# Mutating a minibinder against a Streptomyces ankyrin repeat protein

The target is an ankyrin repeat domain-containing protein from an unclassified Streptomyces.

Target sequence: MVADFSPAHQAVEMEDLDALGKLLDVGADVHEEHDGLSLLHHALDIAFNSDAECGEKQIDTVAFLLSRGADPTRRSGGGTGVSAEHMAFLADNARIFGMFAAWKREHGL

Starting binder: MRRRRRSPEEVFLAFLRRVLERAGEIDAEYLIEMLREYIRNRPFSPSLRELAEKVLEYLAEIRA

A model of the two together, with the target as the first chain:
Amino acid sequence: MVADFSPAHQAVEMEDLDALGKLLDVGADVHEEHDGLSLLHHALDIAFNSDAECGEKQIDTVAFLLSRGADPTRRSGGGTGVSAEHMAFLADNARIFGMFAAWKREHGL
Amino acid sequence: MRRRRRSPEEVFLAFLRRVLERAGEIDAEYLIEMLREYIRNRPFSPSLRELAEKVLEYLAEIRA
């Protein structure tokens, strides 16, 4: 039996940015992990393992999470996994990888 | 549309292959830093670690 997502992860799963934003506004951690996946990793998992239309919708979720302080270089699993940047690179997704590279430049990385 | 899960070792080999494919398109220092972070504190086999070191050496050569 697969466990249900946390509320924030459920919002990412459903591509419901209004719900996600409200949860973050009341104190949900933008770096929250559920089963070892951060919100950003979860959005990328959807984007890279779905049809093209679902993947395009997740670009908005990625941009939103970055605007709310998500760090694409942060490794999952408390630092023992890979980062969202690693995922985008492996998937050869130039648009998302480019967003993360731009984020790094803006933050002196 | 879901794909079979790859082992961490299979994913790492795919990651290394992608680094080599993009070496010359993406700044070598960027790739070096990203690869070092990928392997930090992760328990890969000695043979995989050696391969990663060879890739890092290659990137360092083309960086210069």
């Amino acid at each position: 039996m697969v466990a249900d997502f946390s509320p924030a992860h459920q919002a990412v799963e459903m591509e419901d940015l209004d719900a996600l934003g409200k949860l973050l506004d009341v104190g949900a951690d933008v770096h929250e992990e559920h089963d070892g996946l951060s919100l950003l990793h979860h959005a990328l998992d959807i984007a890279f393992n779905s049809d093209a239309e679902c993947g395009e919708k997740q670009i908005d979720t990625v941009a939103f999470l970055l605007s709310r302080g998500a760090d694409p270089t942060r490794r999952s699993g408390g630092g023992t996994g890979v980062s969202a940047e690693h995922m985008a690179f492996l998937a050869d997704n130039a648009r998302i990888f480019g967003m993360f590279a731009a984020w790094k430049r803006e933050h002196g990385l | 549309m879901r794909r079979r899960r790859r082992s961490p070792e299979e994913v790492f080999l795919a990651f290394l292959r992608r680094v080599l494919e993009r070496a010359g398109e993406i700044d070598a220092e960027y790739l070096i830093e990203m690869l070092r972070e990928y392997i930090r504190n992760r328990p890969f086999s000695p043979s995989l670690r050696e391969l990663a070191e060879k890739v890092l050496e290659y990137l360092a050569e083309i960086r210069a």

All structures and binding outcomes here are computed predictions, and none has been measured.

## 1. M1S, M34F, R40A

The binder's Met1 grazes target Asn49, and its Arg40 makes a backbone hydrogen bond to Arg75. Met34 lies against the target's Glu85, His86, Phe89 and Phe97, with a backbone hydrogen bond to His86.

This variant is a far poorer predicted binder than the start, and the model cannot place it reliably. A rigid ring may not fit where flexible methionine does, though the other mutations could contribute.

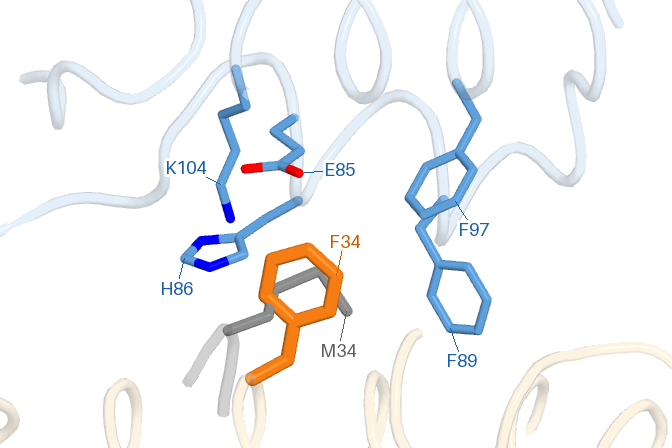
M34F near target Glu85, His86, Phe89 and Phe97, with the old side chain gray, the new one orange and target residues blue. The close-ups each come from a single predicted structure, whose polar contacts are dashed; the text goes by what most predictions agree on, which may be fewer bonds.

## 2. V19M, Y30F, E37Q

Binder Val19 rests on target Phe89. Tyr30 hydrogen-bonds to the target's Glu85 and contacts Phe97, Ala101 and Lys104, while Glu37 forms a salt bridge with Arg75 and touches His86.

The predicted effect is strongly negative, leaving no dependable pose. Removing both the tyrosine hydroxyl and the negative charge may cost too much polar bonding.

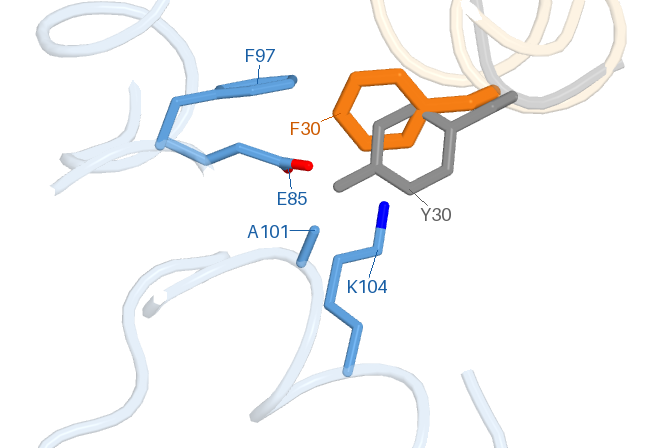
Y30F overlaid on the starting pose, near target Glu85, Phe97, Ala101 and Lys104.

## 3. V11E, R40S

Binder Val11 only brushes target Leu90, and Arg40 bonds to target Arg75 through its backbone despite their like charges.

The pair ranks far lower. Ser40 keeps that bond, Glu11 presses against Leu90, and binder Met34 loses contact with His86. A carboxylate beside a hydrophobic leucine is a plausible culprit.

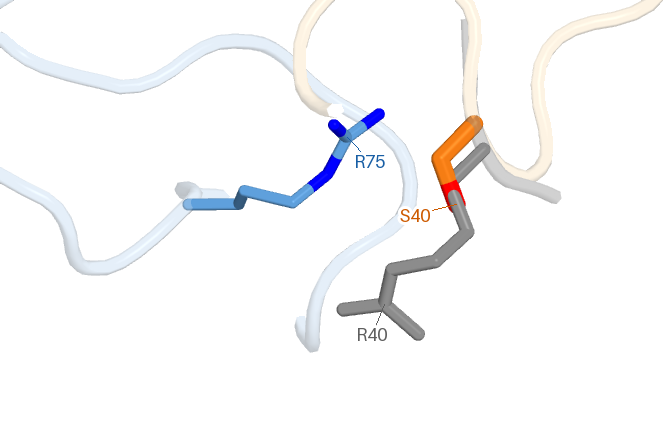
R40S beside target Arg75.

## 4. M1S, R3L, E37D

In the binder's N-terminal loop, Met1 skims target Asn49 and Arg3 has no lasting contact. Glu37, in helix 2, holds the salt bridge to target Arg75.

The result is a better predicted binder and becomes the parent for what follows. Asp37 gives up the salt bridge, keeps a backbone hydrogen bond to Arg75 and gains a hydrogen bond to His86. The shorter acid may suit that histidine. Ser1 and Leu3 make no steady contact, but their share cannot be separated out.

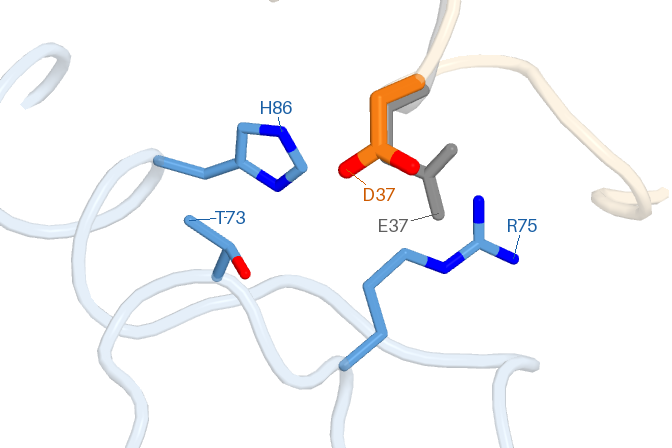
E37D with target Thr73, Arg75 and His86.

## 5. V19K, Y30W, Y38N

In the parent, Val19 meets target Phe89, Tyr30 bonds to Glu85, and Tyr38 covers Val82 and His86.

By the score this variant is much inferior, and its placement is uncertain. Lysine brings charge to a hydrophobic contact, tryptophan lacks the hydroxyl and asparagine covers less surface, so any could be responsible.

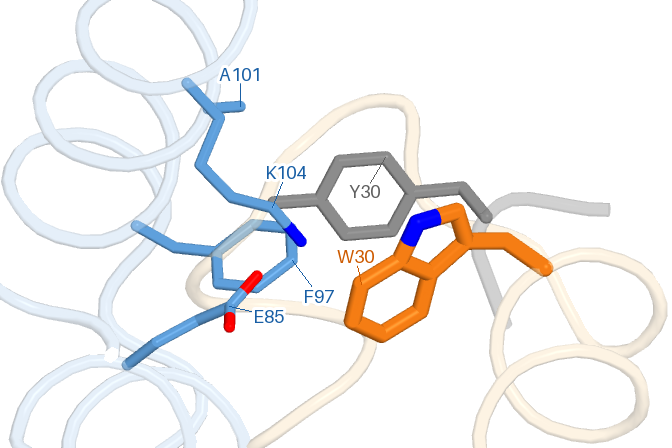
Y30W on the parent's pose, with target Glu85, Phe97, Ala101 and Lys104.

## 6. R6Y, R18V

Binder Arg6 has a glancing contact with target Leu90. Arg18, in helix 1, hydrogen-bonds to the backbone of the target's Phe89 and Leu90 and lies against Phe89 and Asp92.

The variant ranks well below the parent, with no trustworthy pose. Valine's side chain cannot donate hydrogen bonds, which makes R18V the likelier cause.

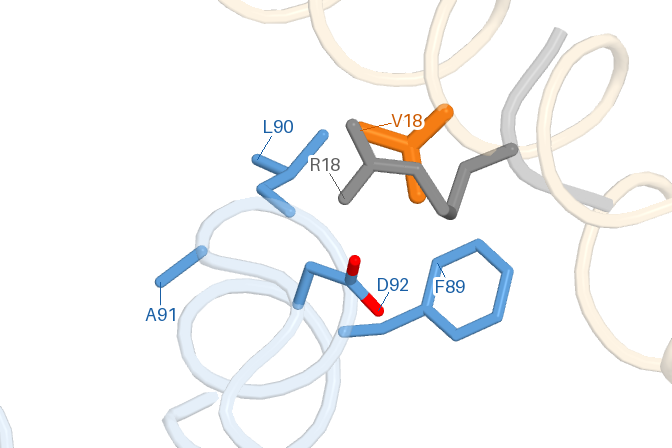
R18V near target Phe89, Leu90 and Asp92.

## 7. V11L, Y30D, M34Y

Binder Val11 is just within reach of target Leu90, while Tyr30 and Met34 both contact the target's Glu85 and Phe97.

Predicted binding suffers badly, and no clear arrangement emerges. Asp30 would bring negative charge near Glu85, and Tyr34 may crowd the same patch.

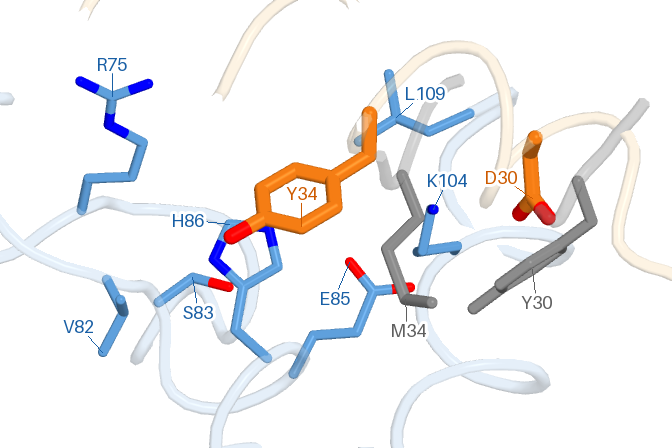
M34Y and Y30D on the parent's pose, near target Glu85, His86 and Lys104.

## 8. R18Y, N41S

Binder Arg18 bonds to the backbone of target Phe89 and Leu90, and Asn41 lightly touches Arg75.

This is a much poorer predicted binder, without a settled position on the target. Tyrosine probably cannot reproduce the bonds of arginine's guanidinium group.

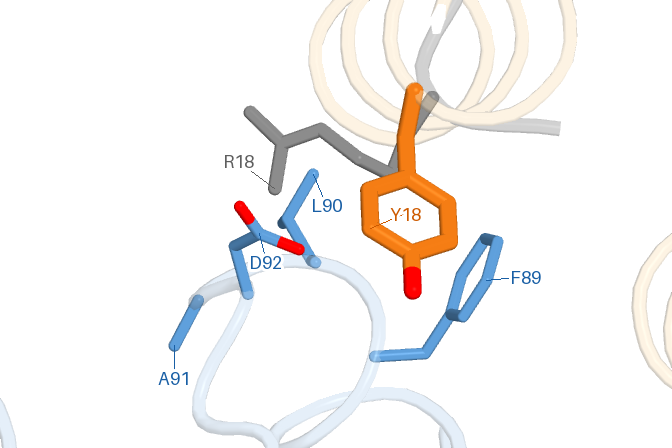
R18Y on the parent's pose, beside target Phe89, Leu90 and Asp92.

## 9. F15L, R42H

Binder Phe15 sits against the target's His86 and Phe89, and loop residue Arg42 hydrogen-bonds to the backbone of Thr80.

The predicted effect is large and negative, and the pose becomes unreliable. Leucine gives up aromatic surface and histidine is shorter than arginine, so either loss could matter.

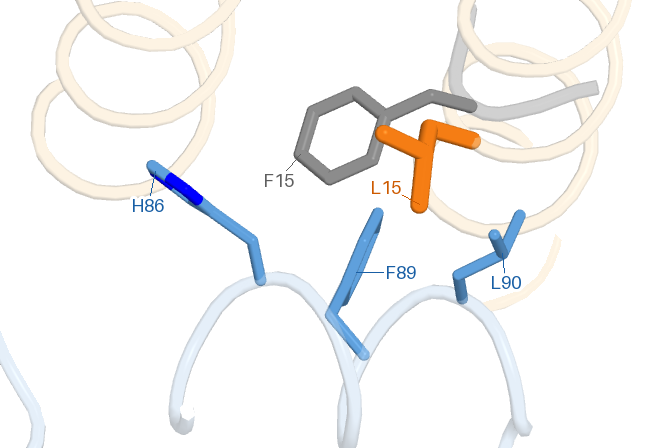
F15L on the parent's pose, with target His86, Phe89 and Leu90.

## 10. Y30F, L31W

These neighbors in binder helix 2 contact different spots: Tyr30 bonds to target Glu85, and Leu31 leans on Phe89.

Together the mutations rank far lower, and the model finds no convincing complex. The missing hydroxyl is again suspect, as is tryptophan's bulk.

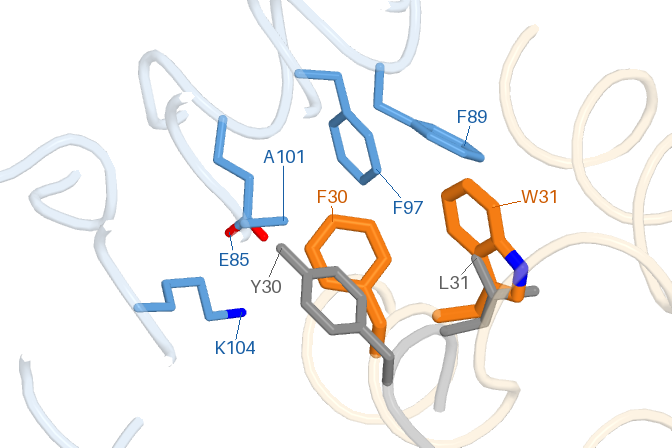
Y30F and L31W on the parent's pose, near target Glu85, Phe89 and Phe97.

## 11. R18A, Y30Q, N41K

Binder Arg18 holds the target backbone at Phe89 and Leu90, Tyr30 spans Glu85 and Phe97, and Asn41 brushes Arg75.

The variant is markedly inferior by the score and cannot be positioned with confidence. Losing both arginine's hydrogen bonds and tyrosine's ring probably strips too much from the interface.

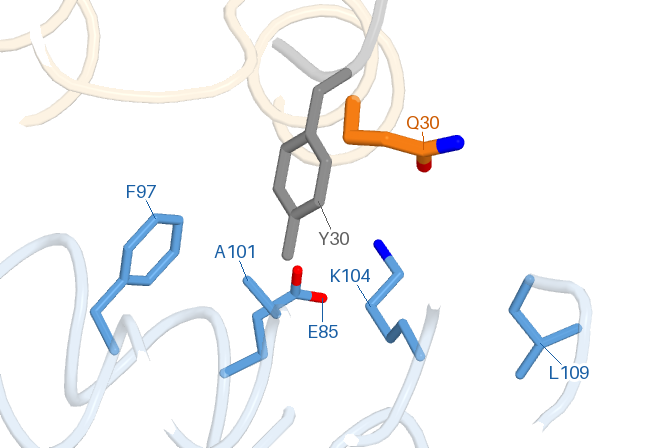
Y30Q on the parent's pose, with target Glu85, Phe97 and Lys104.

## 12. F15I, Y30F, Y38V

Binder Phe15 and Tyr38 both contact target His86, and Tyr30 bonds to Glu85.

A far poorer predicted binder results, with its pose in doubt. The replacements are all hydrophobic, which suggests that shape and polar groups matter too.

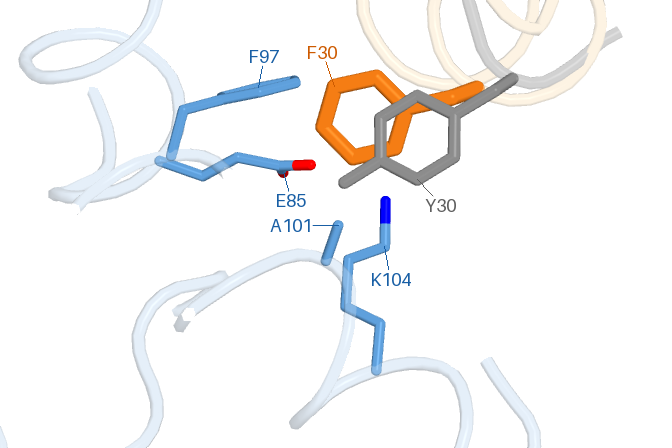
Y30F on the parent's pose, among target Glu85, Phe97, Ala101 and Lys104.

## 13. R6K, L31H, Y38Q

Binder Arg6 grazes target Leu90, Leu31 meets Phe89, and Tyr38 lies over Val82 and His86.

The ranking drops sharply, and no binding mode is well supported. Histidine and glutamine may be too polar for these largely nonpolar contacts.

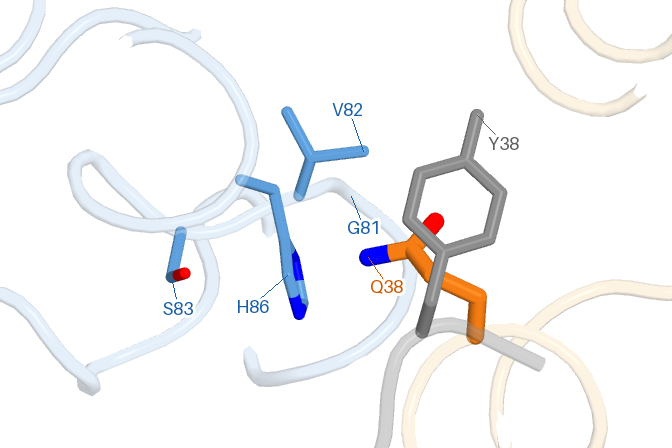
Y38Q near target Val82 and His86.

## 14. R22K, L51K

Binder Arg22 rests on target Phe89 and forms a salt bridge with Asp92. Leu51, in helix 3, has no persistent target contact.

The predicted effect is positive, and this variant becomes the parent. Lys22 keeps both interactions and Lys51 stays off the target, so the contacts do not explain the gain.

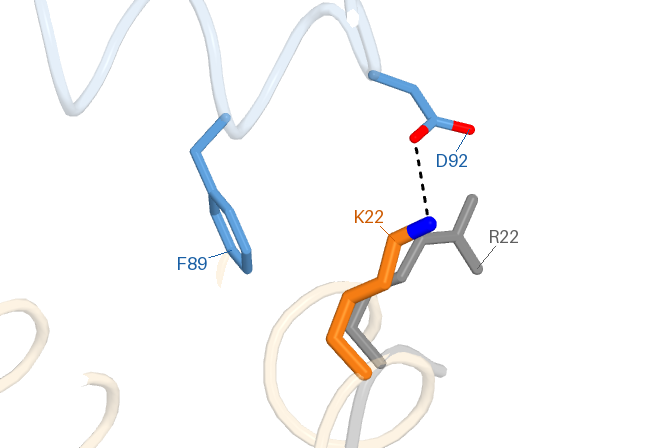
R22K with target Phe89 and Asp92.

## 15. R18Y, R40Y

Binder Arg18 bonds to the backbone of target Phe89 and Leu90, while Arg40 bonds through its own backbone to Arg75.

This variant ranks far below the new parent and lacks a reliable pose. Any relief of charge repulsion at position 40 is apparently not enough to offset losing Arg18.

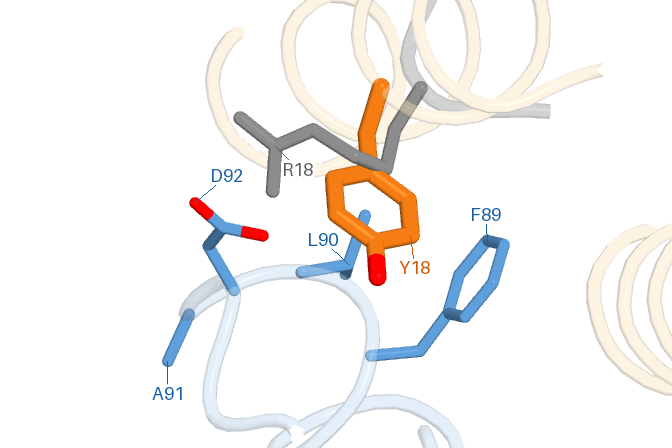
R18Y near target Phe89, Leu90 and Asp92.

## 16. R18E, L31R, Y38E

Binder Arg18 and Leu31 both touch target Phe89, and Tyr38 contacts Val82 and His86.

The score marks the variant as greatly inferior, with no credible placement. Glu18 would face the like-charged Asp92, and the other mutations put charges into hydrophobic contacts, all plausible penalties.

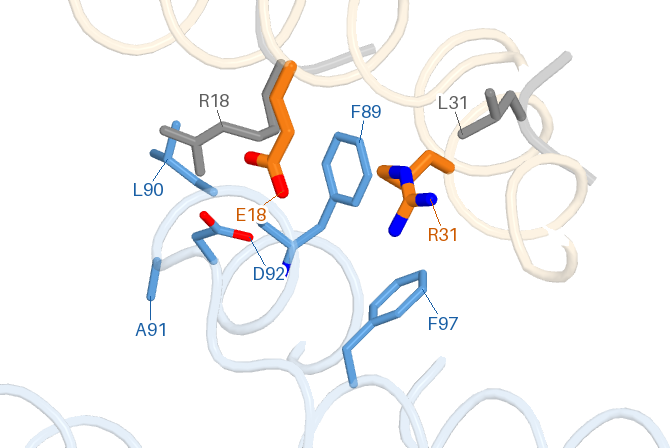
R18E and L31R on the parent's pose, near target Phe89, Asp92 and Phe97.

## 17. R18Q, K22F, R42E

Binder Arg18 and Lys22 both contact target Phe89 and Asp92, while Arg42 now lies against the like-charged Arg75.

The predicted effect is heavily negative, and the pose is unresolved. Glu42 could complement Arg75, but removing the positive charges beside Asp92 probably matters more.

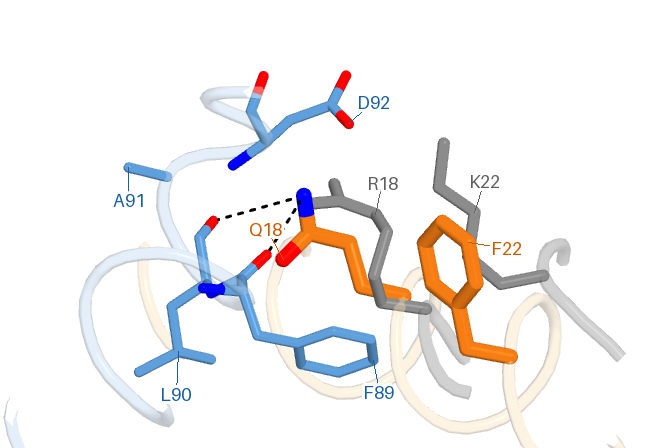
R18Q and K22F beside target Phe89 and Asp92.

## 18. A14V, R40S

Binder Ala14 makes slight contact with target Leu90, and Arg40 has its backbone bond to Arg75.

The variant ranks about level with the parent, which is retained. Ser40 preserves the bond, and Val14 and Val11 now nestle against Leu90, but Arg18 loses its hydrogen bond to Phe89. These changes may cancel. Since R40S is tolerated here, V11E looks the likelier problem in variant 3, although the parents differ.

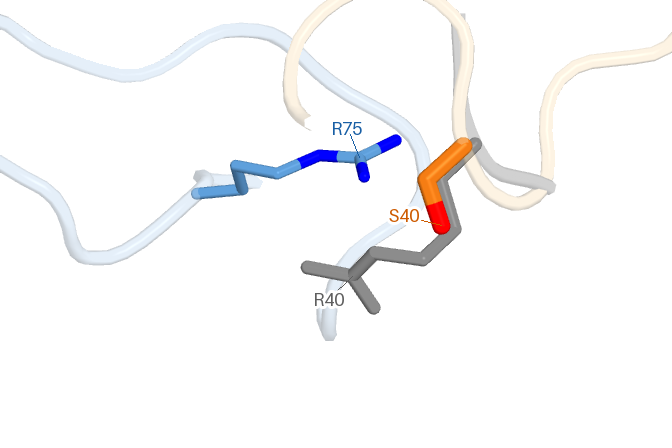
R40S next to target Arg75.

## The best design and what the target wants

Variant 14 is the best design, carrying M1S, R3L, R22K, E37D and L51K. It ranks far higher than the start and has a confidently predicted interface.

Final sequence: SRLRRRSPEEVFLAFLRRVLEKAGEIDAEYLIEMLRDYIRNRPFSPSLREKAEKVLEYLAEIRA

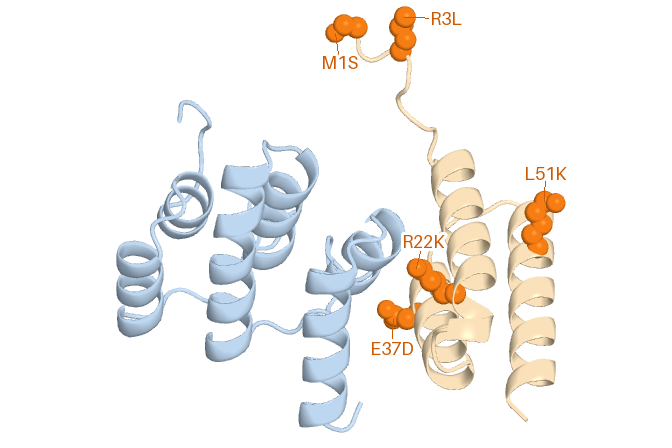
The final complex, with the target pale blue, the binder pale orange and mutated side chains as orange spheres.

The predictions favor a hydrophobic center around target Phe89 and Phe97, supplied by binder Phe15, Val19, Ile26, Leu31 and Met34, with Tyr38 covering target Val82 and His86. Around it they favor specific polar partners: Arg18 for the backbone of Phe89 and Leu90, a positive residue at 22 for Asp92, Tyr30 for Glu85, and Asp37 for His86 and Arg75. Position 40 bonds through its backbone and appears able to take serine.

They disfavor replacing Arg18 or Tyr30, shrinking Phe15 or Tyr38, and putting charge or larger rings into the hydrophobic center. Every variant combines mutations, so these preferences are inferred from patterns and are not isolated effects.